# Mutating a nanobody against a CBS domain-containing protein

The starting design is a nanobody that rests its CDR2 and CDR3 loops on a patch of helices and loops in its target, a CBS domain-containing protein from Actinomycetota.

Target sequence: MVLPDDPVRSVAAFDPLTATPHDTLRELCARMTEGGCGFLLVVKPGAPAAVVTERDIVRAIGEGAEIDDVWATDVMTREVLEISADAPISEAARLMMTAGVRHLVVRDDAADTDGAGEEAGDAEGEEAAGERVGVVSIRDILEPLLETVEAALARDS

Starting nanobody: QVQLQESGGGLVQAGGSLRLSCATSTHLSSRTVLAWFRQAPGKEREFVAVLIQEFDMTDYANSVKNRFTISRDNAKNTVYLQMNSLKPEDTAVYYCAAAEEGVFRRYRDSYANWGQGTQVTVSS

Numbering is sequential along each chain and follows no antibody scheme. In CDR2, Ile52, Met57 and Asp59 gather around the target's Trp71, Phe55 lies against target Pro21 and Met76, and Glu54 pairs with target Arg78. From CDR3, Phe104, Arg105 and Tyr107 meet the target between Ala60 and Asp74.

All structures and outcomes here are computed predictions, untested by experiment. Each step mutates the best design so far, called the reference.

## Step 1: Phenylalanine 55 to aspartate

With a change from phenylalanine 55 to aspartate, predicted affinity drops sharply. The CDR2 ring lies against target Pro21, Lys44, Ala47, Thr73 and Met76, and the mutant has no reliable binding pose. A short, charged side chain is probably a poor substitute on this largely nonpolar surface.

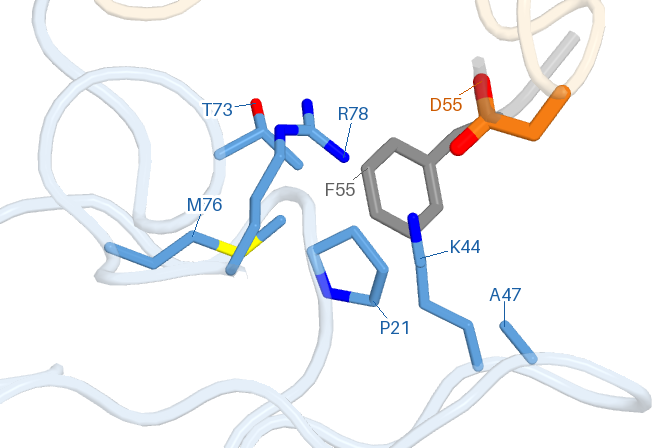
Phenylalanine 55 to aspartate near target Pro21, Lys44 and Met76, with the old side chain gray, the new one orange and target residues blue. Each close-up shows one of several predicted models, with close polar atoms joined by dashes; a bond that most other predictions lack is treated as absent in the text.

## Step 2: Glutamate 101 to alanine

What mutating glutamate 101 to alanine does, basically, is boost predicted binding. The CDR3 glutamate rests against target Arg78 without forming a salt bridge, while alanine only grazes it. The contacts alone don't explain the gain. This design becomes the reference.

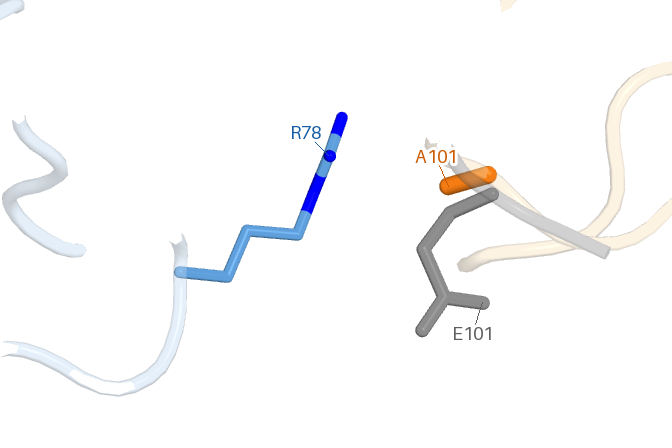
Glutamate 101 to alanine beside target Arg78.

## Step 3: Glycine 102 to glutamate

With glycine 102 mutated to glutamate, the nanobody is predicted to bind less tightly. This CDR3 glycine skims target Thr73, Asp74 and Arg78, and glutamate merely brushes Met76, Thr77 and Arg78. Binder Phe104 and Tyr107 gain contact with target Val75 and Ala65, respectively, but that does not compensate.

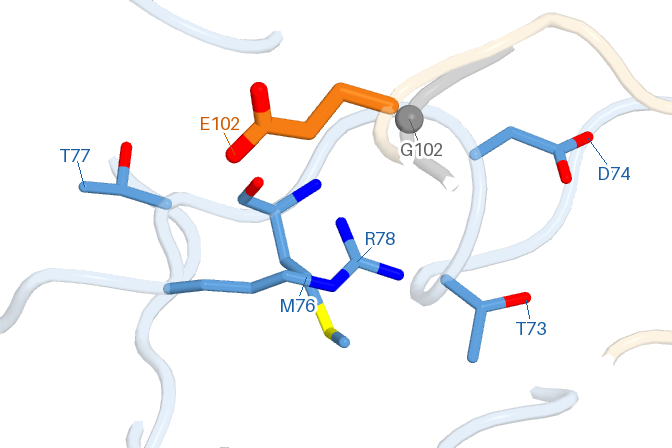
Glycine 102 to glutamate near target Asp74, Met76 and Arg78.

## Step 4: Phenylalanine 104 to tryptophan

On this prediction, phenylalanine 104 to tryptophan would make binding much weaker. Both rings touch target Ala60, Glu63 and Ala65, but tryptophan trades Val70 for Gly64 and Asp74. Binder Tyr107 also loses its hydrogen bond to target Gly64. The larger ring may sit differently and disturb the rest of CDR3.

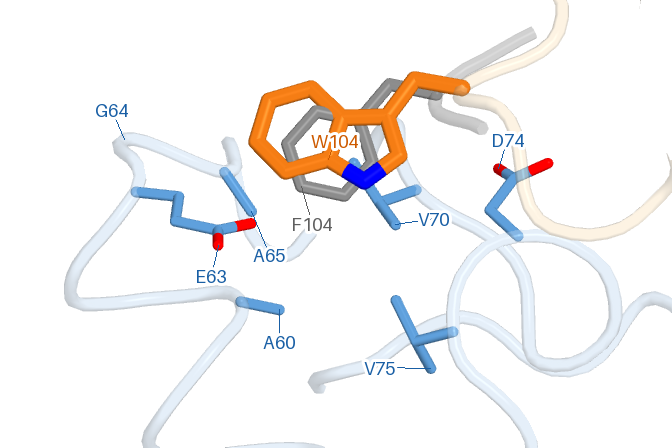
Phenylalanine 104 to tryptophan among target Ala60, Glu63, Ala65 and Val70.

## Step 5: Arginine 105 to tyrosine

If arginine 105 changes to tyrosine, affinity is expected to fall steeply. Arginine leans on target Trp71, forms a salt bridge with Asp74 and hydrogen-bonds to the Asp69 backbone. The mutant cannot be placed on the target with confidence, perhaps because tyrosine's long, rigid side chain fits poorly here.

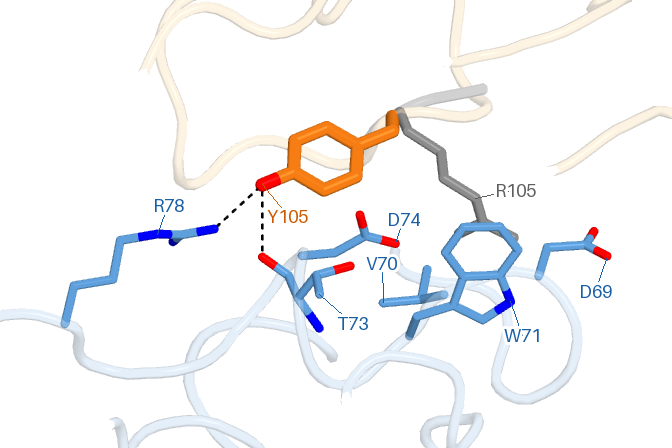
Arginine 105 to tyrosine near target Asp69, Trp71 and Asp74.

## Step 6: Arginine 105 to histidine

What arginine 105 to histidine does is strengthen modelled binding. Histidine gives up the bond to target Asp69, stays against Trp71 and swaps the Asp74 salt bridge for a hydrogen bond. Elsewhere, binder Ile52, Arg106 and Tyr107 gain contact with target Thr73, Asp69 and Val70, respectively, so the compact ring may let the loops settle closer. The new reference carries Ala101 and His105.

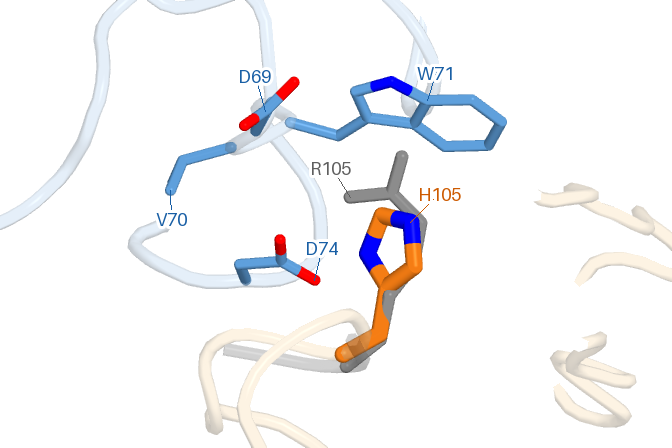
Arginine 105 to histidine beside target Trp71 and Asp74.

## Step 7: Methionine 57 to leucine

With methionine 57 changed to leucine, the nanobody is predicted to bind about as tightly. Either CDR2 side chain touches target Pro21, His22 and Trp71, suggesting that a similar nonpolar group can do the job. The reference keeps methionine.

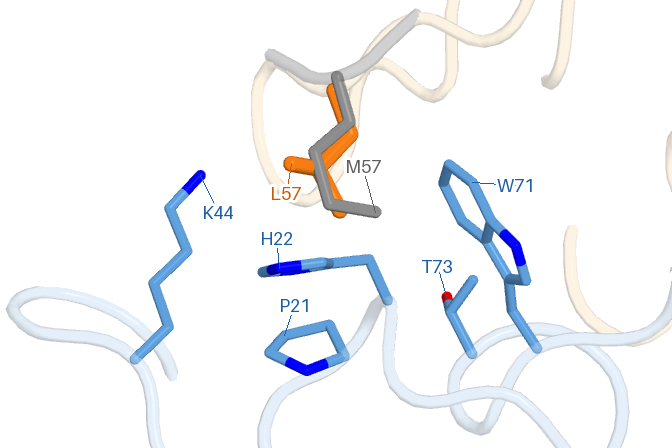
Methionine 57 to leucine near target Pro21, His22 and Trp71.

## Step 8: Aspartate 59 to methionine

As modelled, aspartate 59 to methionine would make binding far weaker. Methionine keeps aspartate's contact with target Trp71 and also reaches His22, but binder Ile52 and Met57 both lose touch with Trp71. The longer side chain seems to disrupt the CDR2 cluster around that ring.

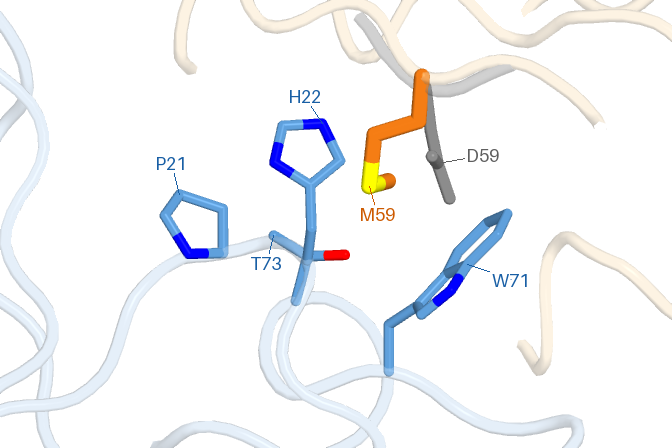
Aspartate 59 to methionine near target His22 and Trp71, with the old binder laid onto the new pose.

## Step 9: Tyrosine 107 to methionine

If tyrosine 107 becomes methionine, predicted affinity stays roughly put. Tyrosine hydrogen-bonds to the backbone of target Gly64 and Glu66 and touches Val70, whereas methionine makes no lasting contact. Those CDR3 interactions apparently add little overall, possibly because water can satisfy the same backbone groups.

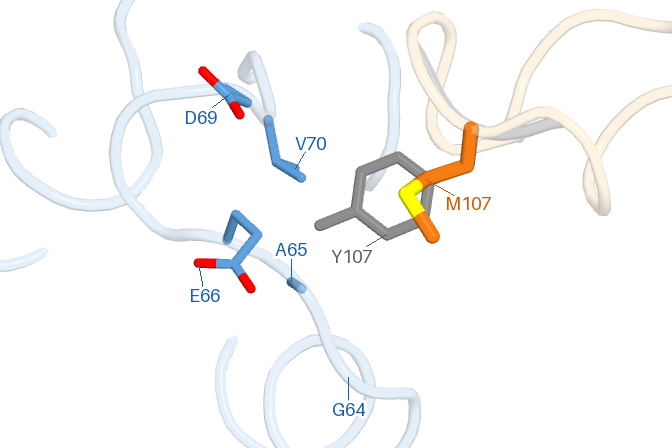
Tyrosine 107 to methionine near target Gly64, Glu66 and Val70.

## Step 10: Glutamate 54 to arginine

The effect of glutamate 54 to arginine is a large cut in predicted binding. Glutamate forms a salt bridge with target Arg78, and the mutant finds no dependable pose. Charge repulsion is a likely cause, especially as Arg31 in the binder's CDR1 already sits close to that target arginine.

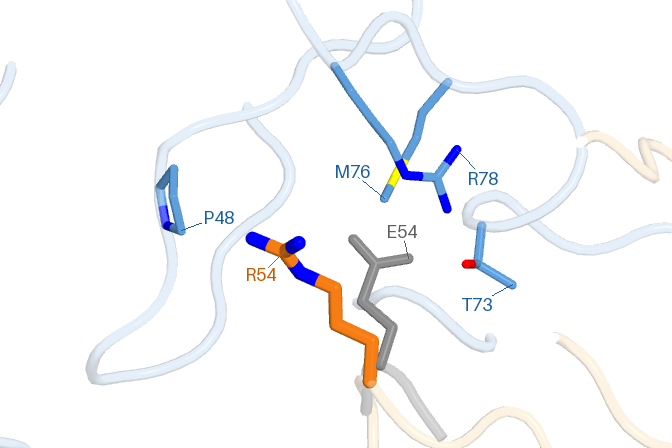
Glutamate 54 to arginine near target Met76 and Arg78, with the variant laid onto the earlier design's pose.

## Step 11: Tyrosine 107 to glutamine

With tyrosine 107 mutated to glutamine, the modelled nanobody holds on about as tightly. Glutamine keeps the hydrogen bond to target Gly64 but loses the Glu66 and Val70 contacts, again suggesting a tolerant position. Tyrosine stays in the reference.

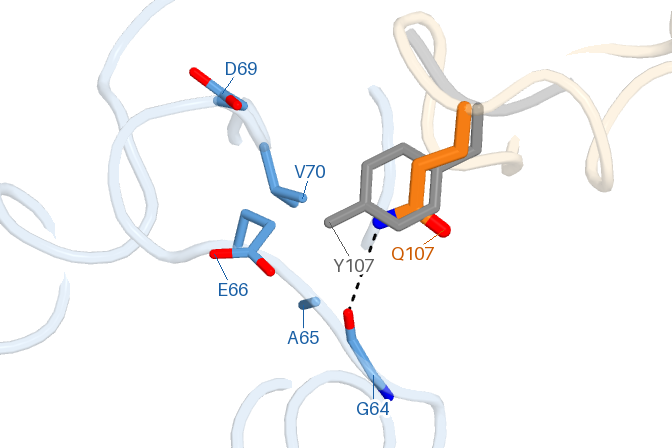
Tyrosine 107 to glutamine beside target Gly64 and Glu66.

## Step 12: Methionine 57 to isoleucine

On this prediction, methionine 57 to isoleucine would make binding little different. Like methionine and leucine, isoleucine meets target Pro21, His22 and Trp71, so the exact shape seems to matter little. The reference is unchanged.

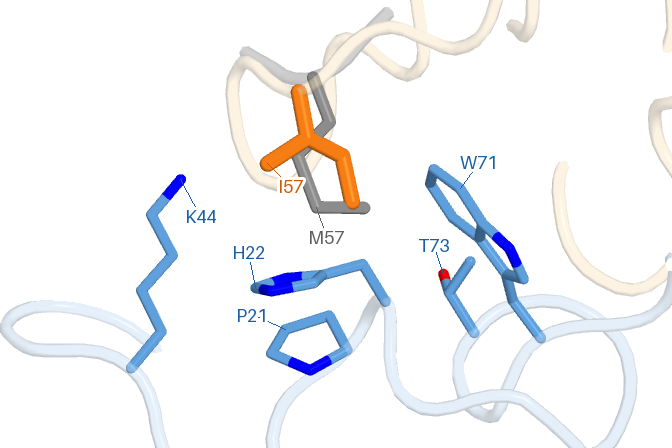
Methionine 57 to isoleucine near target Pro21, His22 and Trp71.

## Step 13: Histidine 105 to asparagine

With a switch from histidine 105 to asparagine, affinity is expected to decrease greatly. Asparagine preserves the hydrogen bond to target Asp74 but loses histidine's close fit against Trp71 and Asp74. The bond alone appears insufficient: arginine and histidine both combine a polar interaction with packing.

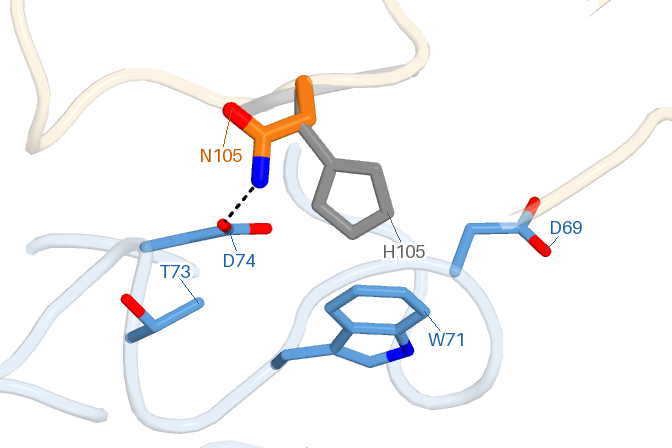
Histidine 105 to asparagine beside target Trp71 and Asp74.

## Step 14: Glycine 102 to methionine

What glycine 102 to methionine does is reduce computed binding. Of glycine's glancing contacts, methionine retains only the one with target Asp74, and binder Ile52 loses touch with target Thr73. Together with the glutamate result, this suggests the loop benefits from glycine's small size or backbone freedom.

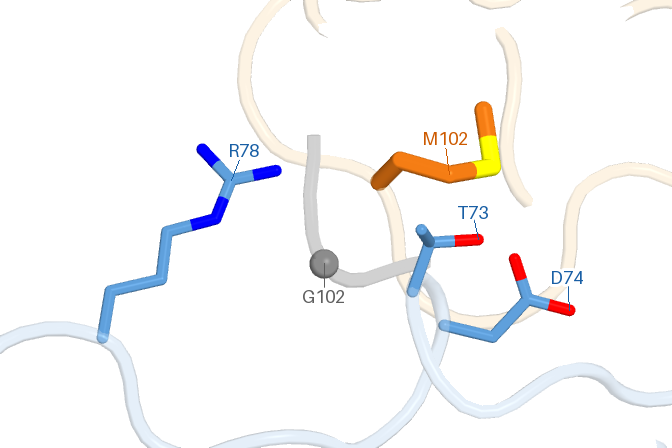
Glycine 102 to methionine near target Thr73, Asp74 and Arg78.

## Step 15: Glutamate 54 to isoleucine

With glutamate 54 changed to isoleucine, the nanobody is predicted to bind less tightly. The salt bridge to target Arg78 gives way to contact with Pro48 and Met76. CDR3 contacts change too: binder Gly102 and Val103 gain backbone hydrogen bonds to the target, while Arg106 loses target Asp69 and Tyr107 loses target Glu66. The new interactions apparently fail to repay the losses.

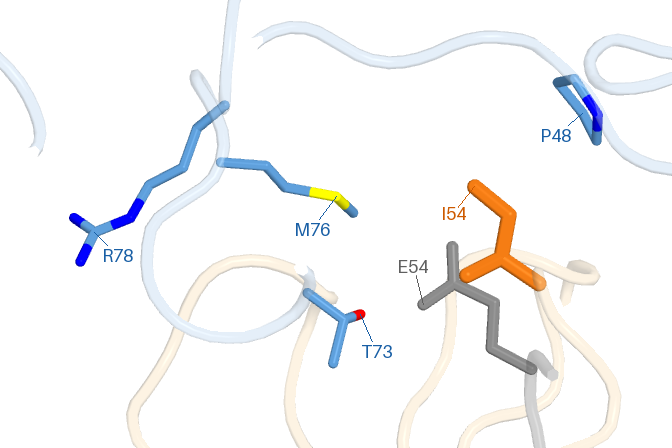
Glutamate 54 to isoleucine among target Pro48, Met76 and Arg78.

## Step 16: Tyrosine 107 to valine

As computed, tyrosine 107 to valine would leave binding much the same. Valine cannot reproduce tyrosine's hydrogen bonds and has no consistent contact with the target, further evidence that this side chain contributes little. The mutation is not carried forward.

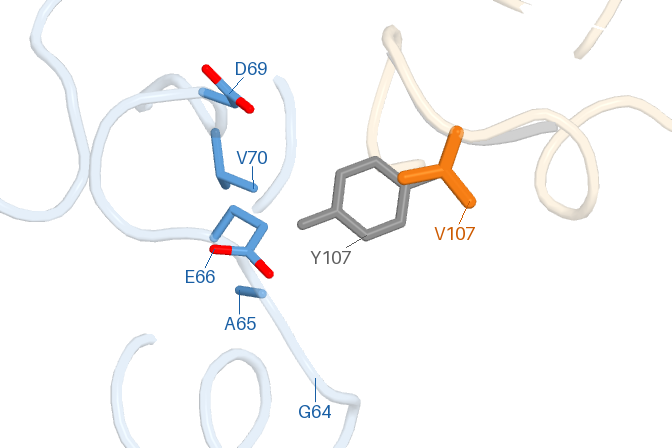
Tyrosine 107 to valine near target Gly64, Glu66 and Val70.

## Step 17: Phenylalanine 55 to tryptophan

If phenylalanine 55 becomes tryptophan, predicted affinity holds about steady. Tryptophan still covers target Pro21, Lys44 and Met76, though the Thr73 contact and a backbone hydrogen bond to Lys44 disappear. Set beside the aspartate result, this suggests that broad nonpolar coverage is what matters. The reference keeps phenylalanine.

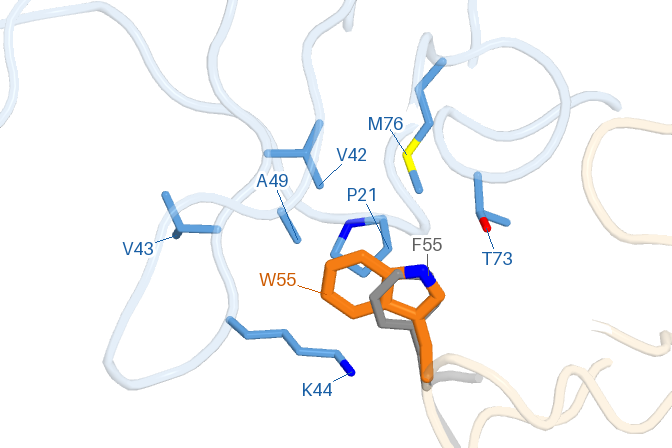
Phenylalanine 55 to tryptophan near target Pro21, Lys44 and Met76.

## Step 18: Glutamate 54 to glycine

What glutamate 54 to glycine does is weaken predicted binding severely. Glycine loses the salt bridge to target Arg78 and only skims Gly46, Ala47 and Pro48, while binder Ile52 parts from target Thr73. Unlike isoleucine, it offers almost no replacement packing, which may explain the larger loss.

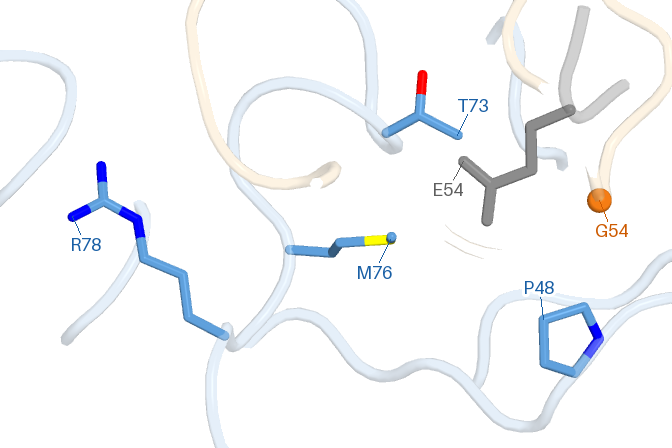
Glutamate 54 to glycine near target Pro48 and Arg78.

## The final design: glutamate 101 to alanine, arginine 105 to histidine

The best design is the reference from step 6, carrying Ala101 and His105. It is predicted to bind far better than the starting nanobody, and its interface is modelled with confidence.

Final sequence: QVQLQESGGGLVQAGGSLRLSCATSTHLSSRTVLAWFRQAPGKEREFVAVLIQEFDMTDYANSVKNRFTISRDNAKNTVYLQMNSLKPEDTAVYYCAAAEAGVFHRYRDSYANWGQGTQVTVSS

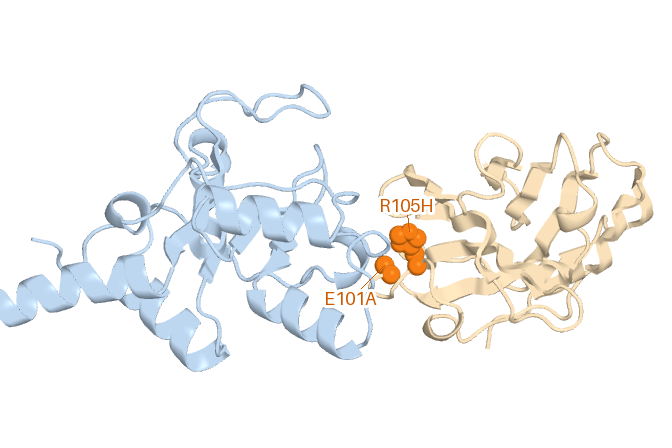
The final complex, with the target pale blue, the binder pale orange and the side chains of binder Ala101 and His105 as orange spheres.

## What this target wants from a binder

The predictions favor surrounding target Trp71 with binder Ile52, Met57, Asp59 and His105. Histidine is the best residue tried at 105, where it combines packing with a hydrogen bond to target Asp74. Near target Arg78, they favor glutamate at binder position 54 for its salt bridge, alanine over glutamate at 101, and glycine at 102.

Aromatic rings cover the flanking patches. Binder position 55 accepts phenylalanine or tryptophan, while 104 prefers phenylalanine. There is more freedom at 57, where methionine, leucine and isoleucine fare alike, and at 107, where no tested replacement makes much difference.

In the binder, the predictions argue against removing or reversing the charge at 54, and against aspartate at 55, methionine at 59, long side chains at 102, tryptophan at 104, and tyrosine or asparagine at 105.